Mutating a minibinder against a response regulatory domain

The target is a response regulatory domain-containing protein from Streptosporangiaceae.

Target sequence: MALRCLIVDDNDHFLEVARGLLEREGIAVVGVASTKADALRLAEECRPDVTLIDIGLGEECGFDLARRLARVGYTERSSVILISAYAERDFADMIAASPAVAFLPKPDISGKAIREILGVAGTESVSVGEISPDPGRVVSEDGPRSPL

Starting binder sequence: SNESNVVLTKEVKKIIKKIVKKIHKKFLKKHKHHGFSKKKKEEIYEEMLDYLKHVAKKWLERHPDMPDEELEEVLIILMEDYRLELDKKV

The predicted pose of the binder on its target:
């Protein structure tokens, strides 16, 4: 089954480009949002497996949206990935303090990167005894599988 | 992890330089009162250039048959997105 993705960014043209890219790579983009209010509504309506949130989301930073989603229990079943035009390391502490499971620079967004972050089942089980050290930073550890 | 195996054509390199020059000038005009040094202006230009080369390589790696005109549209959108984020840091 395809991973179901919500994309949140206040740049509508970027939303169009990102949707096209991810859908070509087998990710179902079930919604796009350019405001926090639309993002909260679509997260509930669409119940995506993953939500990409631009850190520089308009007047409110994407960290606030991620925290708001966590407060309503959204992040128990879905993963948040923060994205930015920058590979800016100045965000490292804020990212680590956030409920997001990872950060991706916008040029590096891809179906492969998202699957690796989420630990989609087939990638993790290379005869676990070996050592492909985990696609680690990904938190979808419960194992196996689960795009819960 | 094979970011560098895509070789940008002369035409794509021209497109990239055109976009970066235009958007770099727009950024500096918007922030003319900030007082960027000449060295800092050059650093920003090189950062924009490196970013857009990286975007082009990633997109062509995934879509090697993309027409130059379509790639240019993507490059403009992502370069402007980069500039908008840079504006927030000034």
């Amino acid at each position: 089954m395809a991973l179901r993705c919500l994309i949140v960014d206040d740049n509508d043209h970027f939303l169009e480009v990102a949707r096209g890219l991810l859908e070509r790579e087998g990710i179902a983009v079930v919604g796009v949002a350019s405001t926090k209010a639309d993002a909260l509504r679509l997260a509930e309506e669409c119940r995506p497996d993953v939500t990409l949130i631009d850190i520089g989301l308009g007047e409110e930073c994407g960290f606030d949206l991620a925290r708001r989603l966590a407060r309503v229990g959204y992040t128990e079943r879905s993963s948040v990935i923060l994205i930015s035009a920058y590979a800016e390391r100045d965000f490292a502490d804020m990212i680590a303090a956030s409920p997001a499971v990872a950060f991706l620079p916008k040029p590096d967004i891809s179906g492969k990167a998202i699957r690796e972050i989420l630990g989609v089942a087939g990638t993790e089980s290379v005869s676990v005894g070996e050592i492909s050290p985990d696609p680690g930073r990904v938190v979808s550890e419960d194992g196996p599988r689960s795009p819960l | 992890s094979n970011e560098s195996n895509v070789v940008l054509t002369k035409e794509v390199k021209k497109i990239i330089k055109k976009i970066v020059k235009k958007i770099h000038k727009k950024f500096l005009k918007k922030h003319k009162h900030h007082g960027f040094s000449k060295k800092k202006k050059e650093e920003i230009y090189e950062e924009m250039l490196d970013y857009l080369k990286h975007v082009a390589k990633k997109w062509l790696e995934r879509h090697p048959d993309m027409p130059d005109e379509e790639l240019e549209e993507v490059l403009i959108i992502l370069m402007e997105d980069y500039r908008l984020e840079l504006d927030k840091k000034v």

All structures and outcomes here come from comparing computed predictions, and none is measured.

Each design is compared with its parent, the best binder so far. The first carries K88F, replacing a helix 3 lysine that hydrogen-bonds to the backbone of target G56. Claim: this variant is predicted to bind better. Agree or disagree?

Result: Disagree; it is predicted to bind worse, and its placement on the target is uncertain. Phenylalanine cannot supply that hydrogen bond, which may explain the loss.

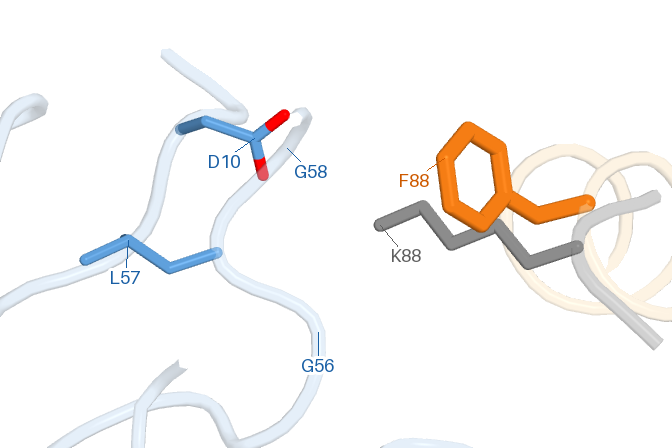
K88F, with the old side chain gray, the new one orange, and target D10, G56, L57 and G58 blue. The close-ups each come from a single predicted structure, whose polar contacts are dashed; the text counts only contacts that most of the models share.

On binder helix 3, E85 and L86 both lie against target Y86. E85 also sits near the like charge of target D54, while L86 makes a backbone hydrogen bond to Y86. Does a design with E85D and L86I hold the target more tightly?

Result: Seemingly not; its predicted grip loosens, and no reliable binding arrangement emerges. Aspartate keeps the negative charge and isoleucine branches near the backbone, so either could be responsible.

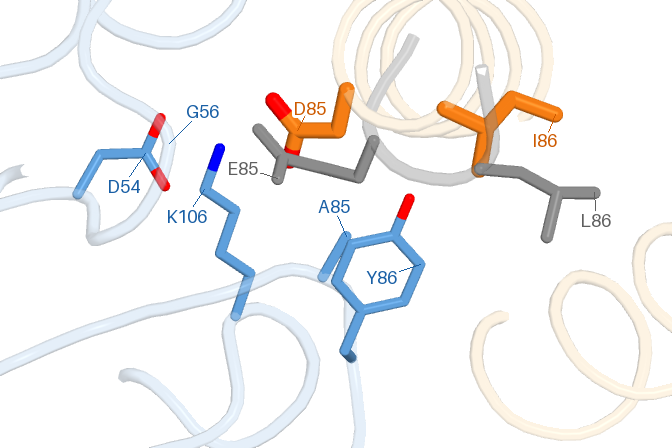
E85D and L86I with target D54, Y86 and K106.

E85Y exchanges that same glutamate, beside target D54 and Y86, for an uncharged aromatic residue. Does it make a better binder?

Result: No, a worse one is predicted. The complex is too uncertain to interpret, though tyrosine may be too bulky here.

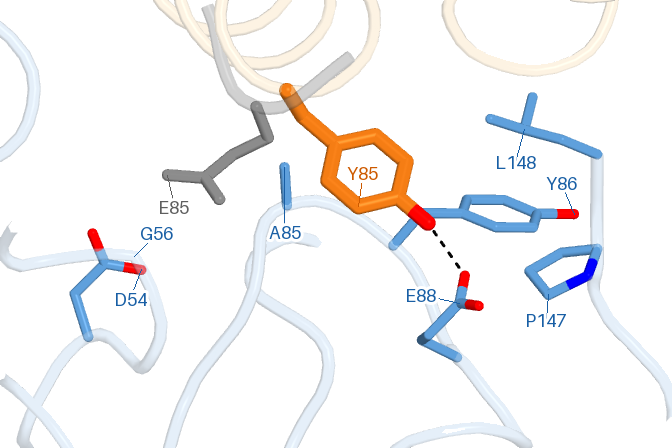
E85Y with target D54, A85 and Y86.

E85Q removes the charge near target D54 while keeping roughly the shape that meets Y86. How is predicted binding affected?

Result: It isn't, really, so the parent stays. Binder Q85 still rests against target Y86, and removing the charge alone appears insufficient.

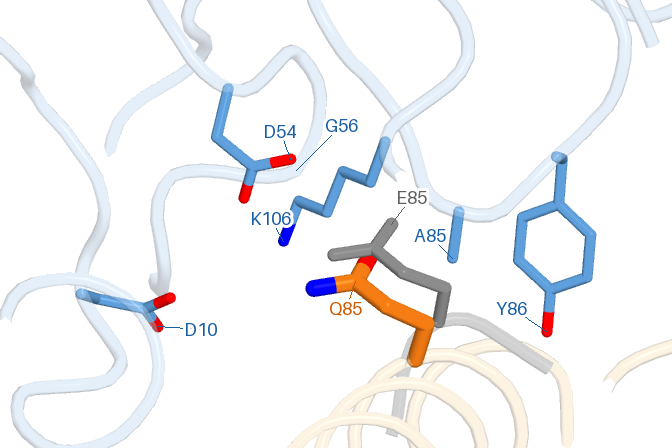
E85Q with target D54, Y86 and K106.

V55L enlarges a helix 2 valine that contacts target P107, and M66Y replaces a loop methionine that grazes target R24. Claim: together they improve predicted binding. Agree or disagree?

Result: Disagree; predicted binding is far worse, with no dependable placement. Crowding at the proline is possible, but the two effects cannot be separated.

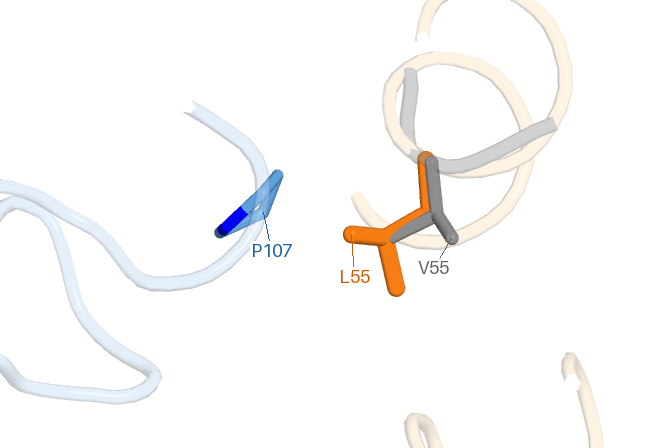
V55L, overlaid on the parent's pose, with target P107.

K38H and R62E both alter helix 2, where K38 has no lasting target contact and R62 forms a salt bridge with target E25. Does this variant hold on more tightly?

Result: Seemingly not; its modelled grip weakens and its position becomes unclear. Glutamate facing target E25 is a plausible source of repulsion, although K38H may contribute.

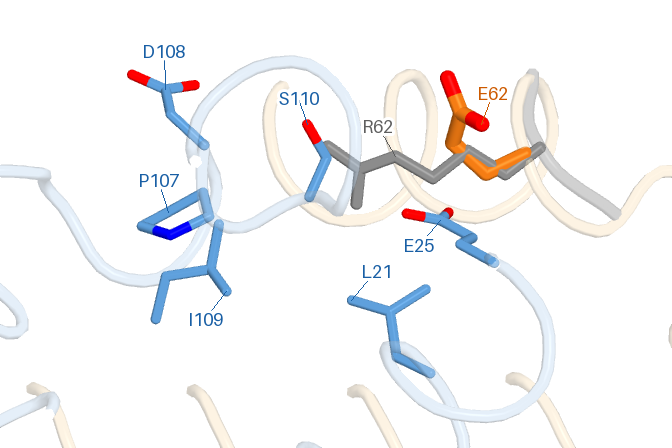
R62E, overlaid on the parent's pose, with target L21, E25 and I109.

R62V and K88Q replace the binder's partners for target E25 and the G56 backbone, respectively. Do they make a better binder?

Result: No, the prediction is for a far worse one, without a trustworthy bound structure. Losing positive charge at two separate polar contacts may be the cause.

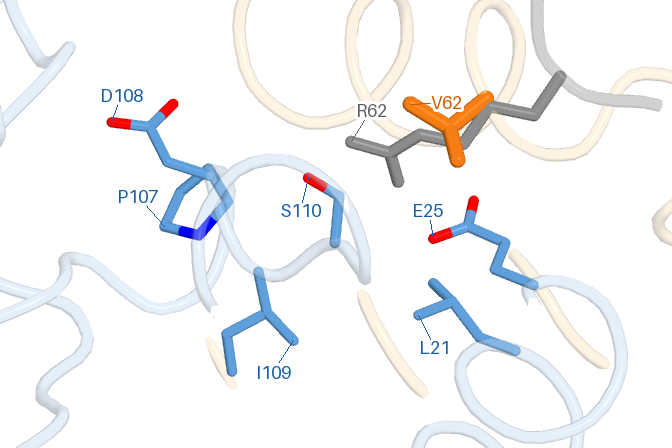
R62V with target L21, E25 and S110.

E85S puts a small polar side chain in place of the glutamate beside target D54 and Y86. How is predicted binding affected?

Result: Positively, and this design becomes the parent. Binder S85 stays against target Y86 and gains a backbone hydrogen bond to it. Since neither glutamine nor tyrosine helps, the site seems to favor a residue that is small as well as neutral.

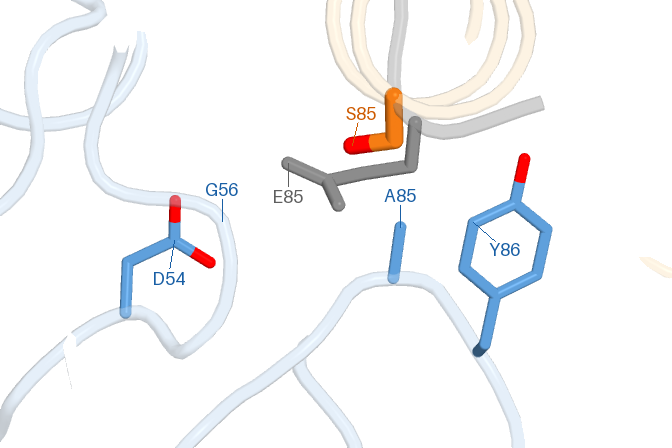
E85S with target D54, G56 and Y86.

In this parent, binder K88 forms a salt bridge with target D10 as well as its hydrogen bond to G56. Claim: K88H is expected to bind better. Agree or disagree?

Result: Disagree; it is expected to bind far worse. H88 loses both interactions and only brushes target Y86, although binder K89 gains a salt bridge with target D90. Histidine is probably too short and too weakly charged to replace lysine.

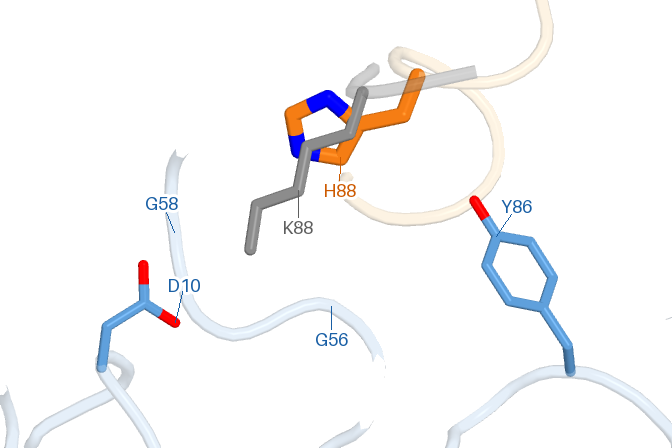
K88H with target D10, G56 and Y86.

On helix 2, Y51S removes a ring lying against target A85 and P107, while K58H replaces a lysine that skims target P107 and D108. Does the pair tighten the binder's hold?

Result: Seemingly not; the predicted hold is far weaker, and the binder has no clear seat on the target. Lost aromatic packing is a reasonable suspect, though neither mutation is tested alone.

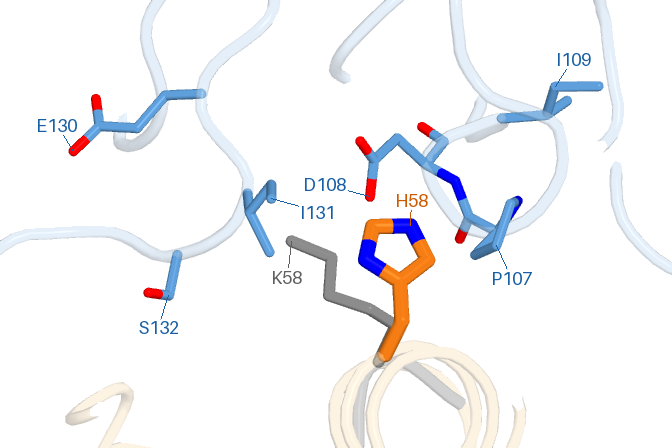
K58H, overlaid on the parent's pose, with target P107, D108 and I109.

Binder L86 meets target Y86 through packing and a backbone hydrogen bond. Does L86F make a better binder?

Result: No, a worse one is predicted. F86 keeps both interactions, so the contacts do not explain the decline.

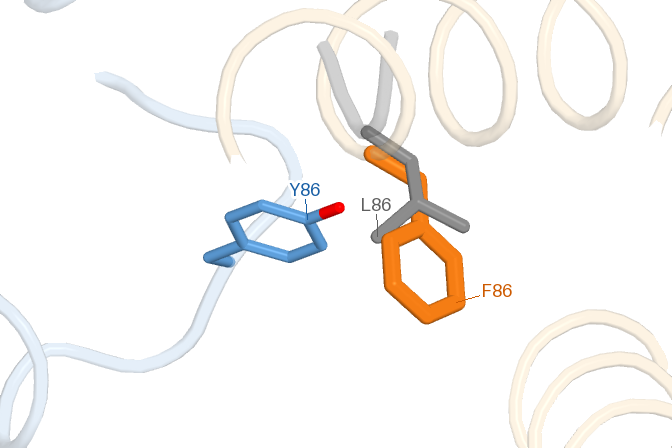
L86F with target Y86.

L78A shortens a helix 3 leucine that sits against target F14. How is computed binding affected?

Result: Negatively, and by a lot. A78 makes no consistent target contact, and the binder shifts, bringing its D81 against F14. That ring likely needs a substantial hydrophobic partner.

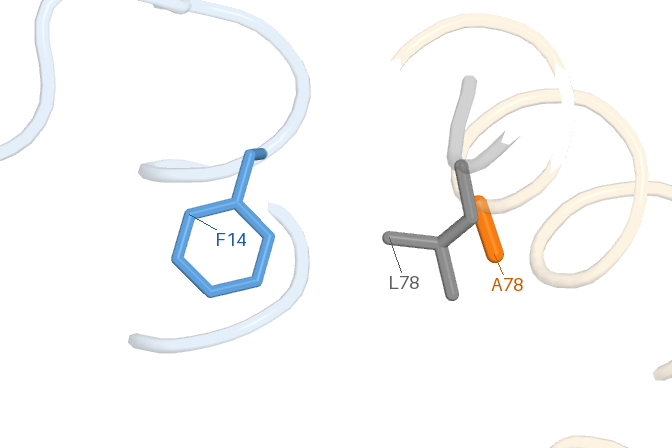
L78A with target F14.

L78F instead gives the position facing target F14 an aromatic ring. Claim: predicted binding improves. Agree or disagree?

Result: Agree, it is predicted to bind better, and L78F is carried forward. F78 contacts both F14 and K106 on the target. Fuller packing plausibly outweighs the loss of a salt bridge between binder E70 and target R24.

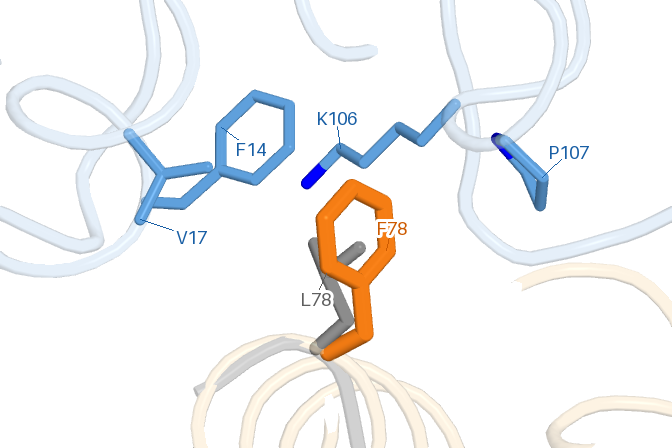
L78F with target F14, V17 and K106.

K88Y puts tyrosine where the binder's lysine engages target D10 and G56. Does this design hold on more tightly?

Result: Seemingly not; its computed grip loosens. Y88 hydrogen-bonds to target D10 and leans on G58, but the salt bridge and the G56 bond are gone. As with the other replacements, lysine's charge and reach appear hard to match.

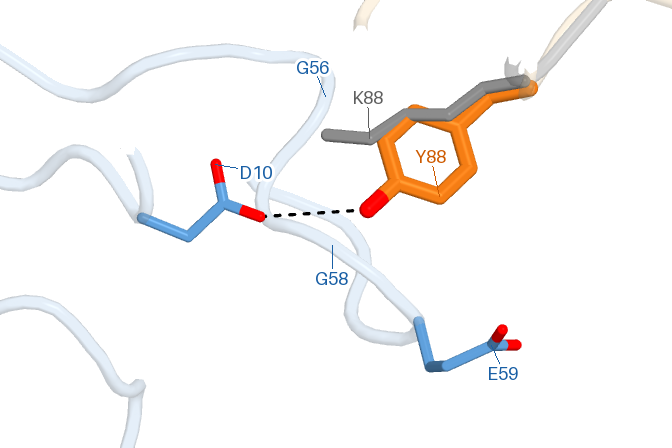
K88Y with target D10, G56 and G58.

Y51F removes the hydroxyl from the tyrosine against target A85 and P107. L84Y enlarges a helix 3 leucine in faint contact with target N11. Do they make a better binder?

Result: No, the design is predicted to be worse. Y84 now meets target D10 and N11, but F51 retains only P107, and binder H63 loses contact with target R24. These losses may outweigh the gain, though each mutation's share is unknown.

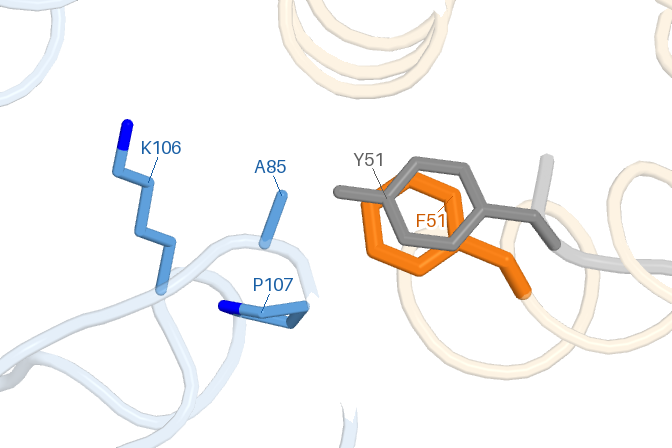
Y51F with target A85, K106 and P107.

V55I adds a carbon to the valine against target P107, and L84S shrinks the leucine that grazes target N11. How is predicted binding affected?

Result: Very negatively. I55 still meets the proline, while S84 has no stable target contact. These modest contact changes do not account for so large a drop.

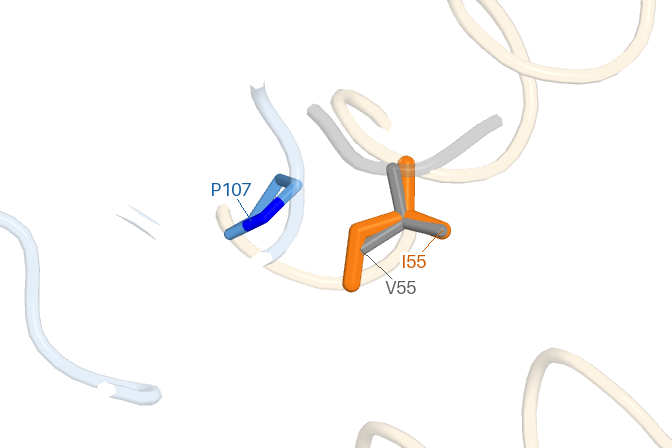
V55I with target P107.

K58M replaces a helix 2 lysine now resting against target D108, and I77V trims a helix 3 isoleucine that contacts target H13 and V17. Claim: this design is predicted to bind better than the parent. Agree or disagree?

Result: Agree, predicted binding improves, and both mutations are kept. M58 only skims target P107 and D108, while V77 keeps its partners and adds F14. Binder H63 gains packing and a hydrogen bond with target E25, and binder E70 regains its salt bridge with R24. The binder may be seated better overall, but neither mutation alone can be credited.

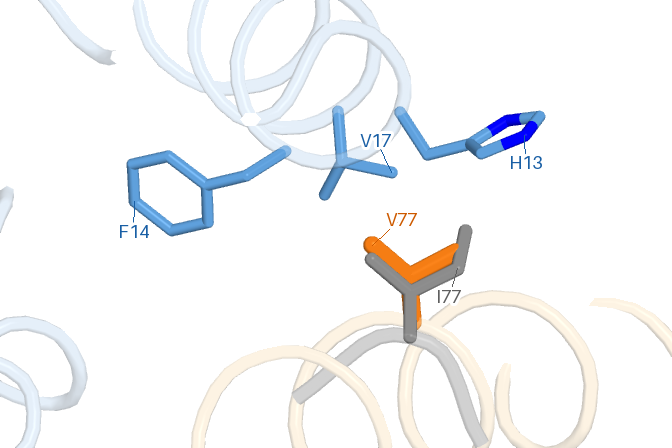
I77V with target H13, F14 and V17.

W59I replaces a large helix 2 tryptophan lying against target V17 and L21. Does this variant hold the target more tightly?

Result: Seemingly yes; its predicted grip tightens, and W59I is kept. I59 has no persistent target contact, but binder R62 now also presses against target E25. Removing the bulky ring may let neighboring residues fit more closely.

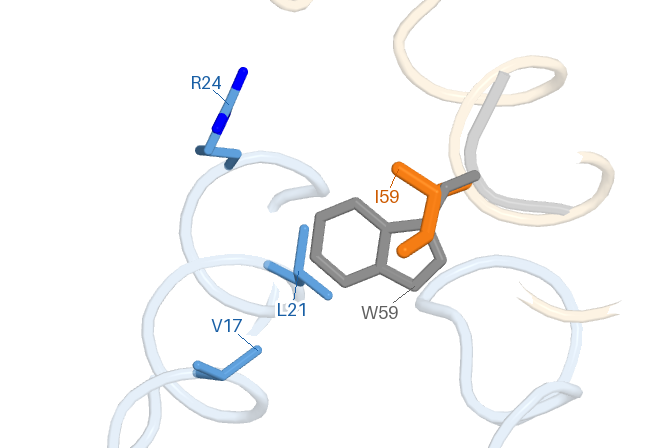
W59I with target V17, L21 and R24.

The best design overall combines K58M, W59I, I77V, L78F and E85S. It is predicted to bind far better than the start, with a confidently modelled interface.

Final sequence: SNESNVVLTKEVKKIIKKIVKKIHKKFLKKHKHHGFSKKKKEEIYEEMLDYLKHVAKMILERHPDMPDEELEEVLIVFMEDYRLSLDKKV

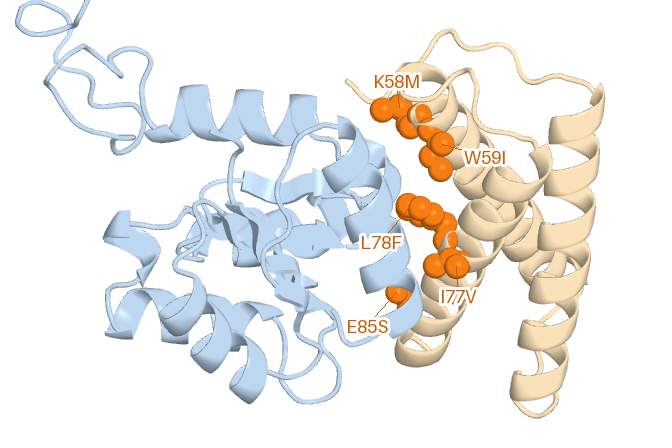
The final complex, with the target pale blue, the binder pale orange, and side chains that differ from the start as orange spheres.

The predictions favor a binder whose helix 3 covers the target's F14, V17 and L21 with hydrophobic side chains: valines at 74 and 77, and a large residue at 78, where phenylalanine beats leucine and alanine fares badly. Binder Y82, S85, L86 and K89 gather around target Y86, with a small neutral residue preferred at 85 and leucine at 86. On helix 2, Y51, H54 and V55 cover target P107, while isoleucine is preferred to tryptophan at 59.

Around this packing, the predictions favor complementary charges: binder R62 with target E25, E70 with target R24, D81 with target K106, and K88 with target D10. They argue against replacing binder K88, shrinking residue 78, or adding aromatic bulk at 85 or 86. Changes to binder Y51, V55, R62 and L84 also look unfavorable, although that evidence comes only from paired mutations.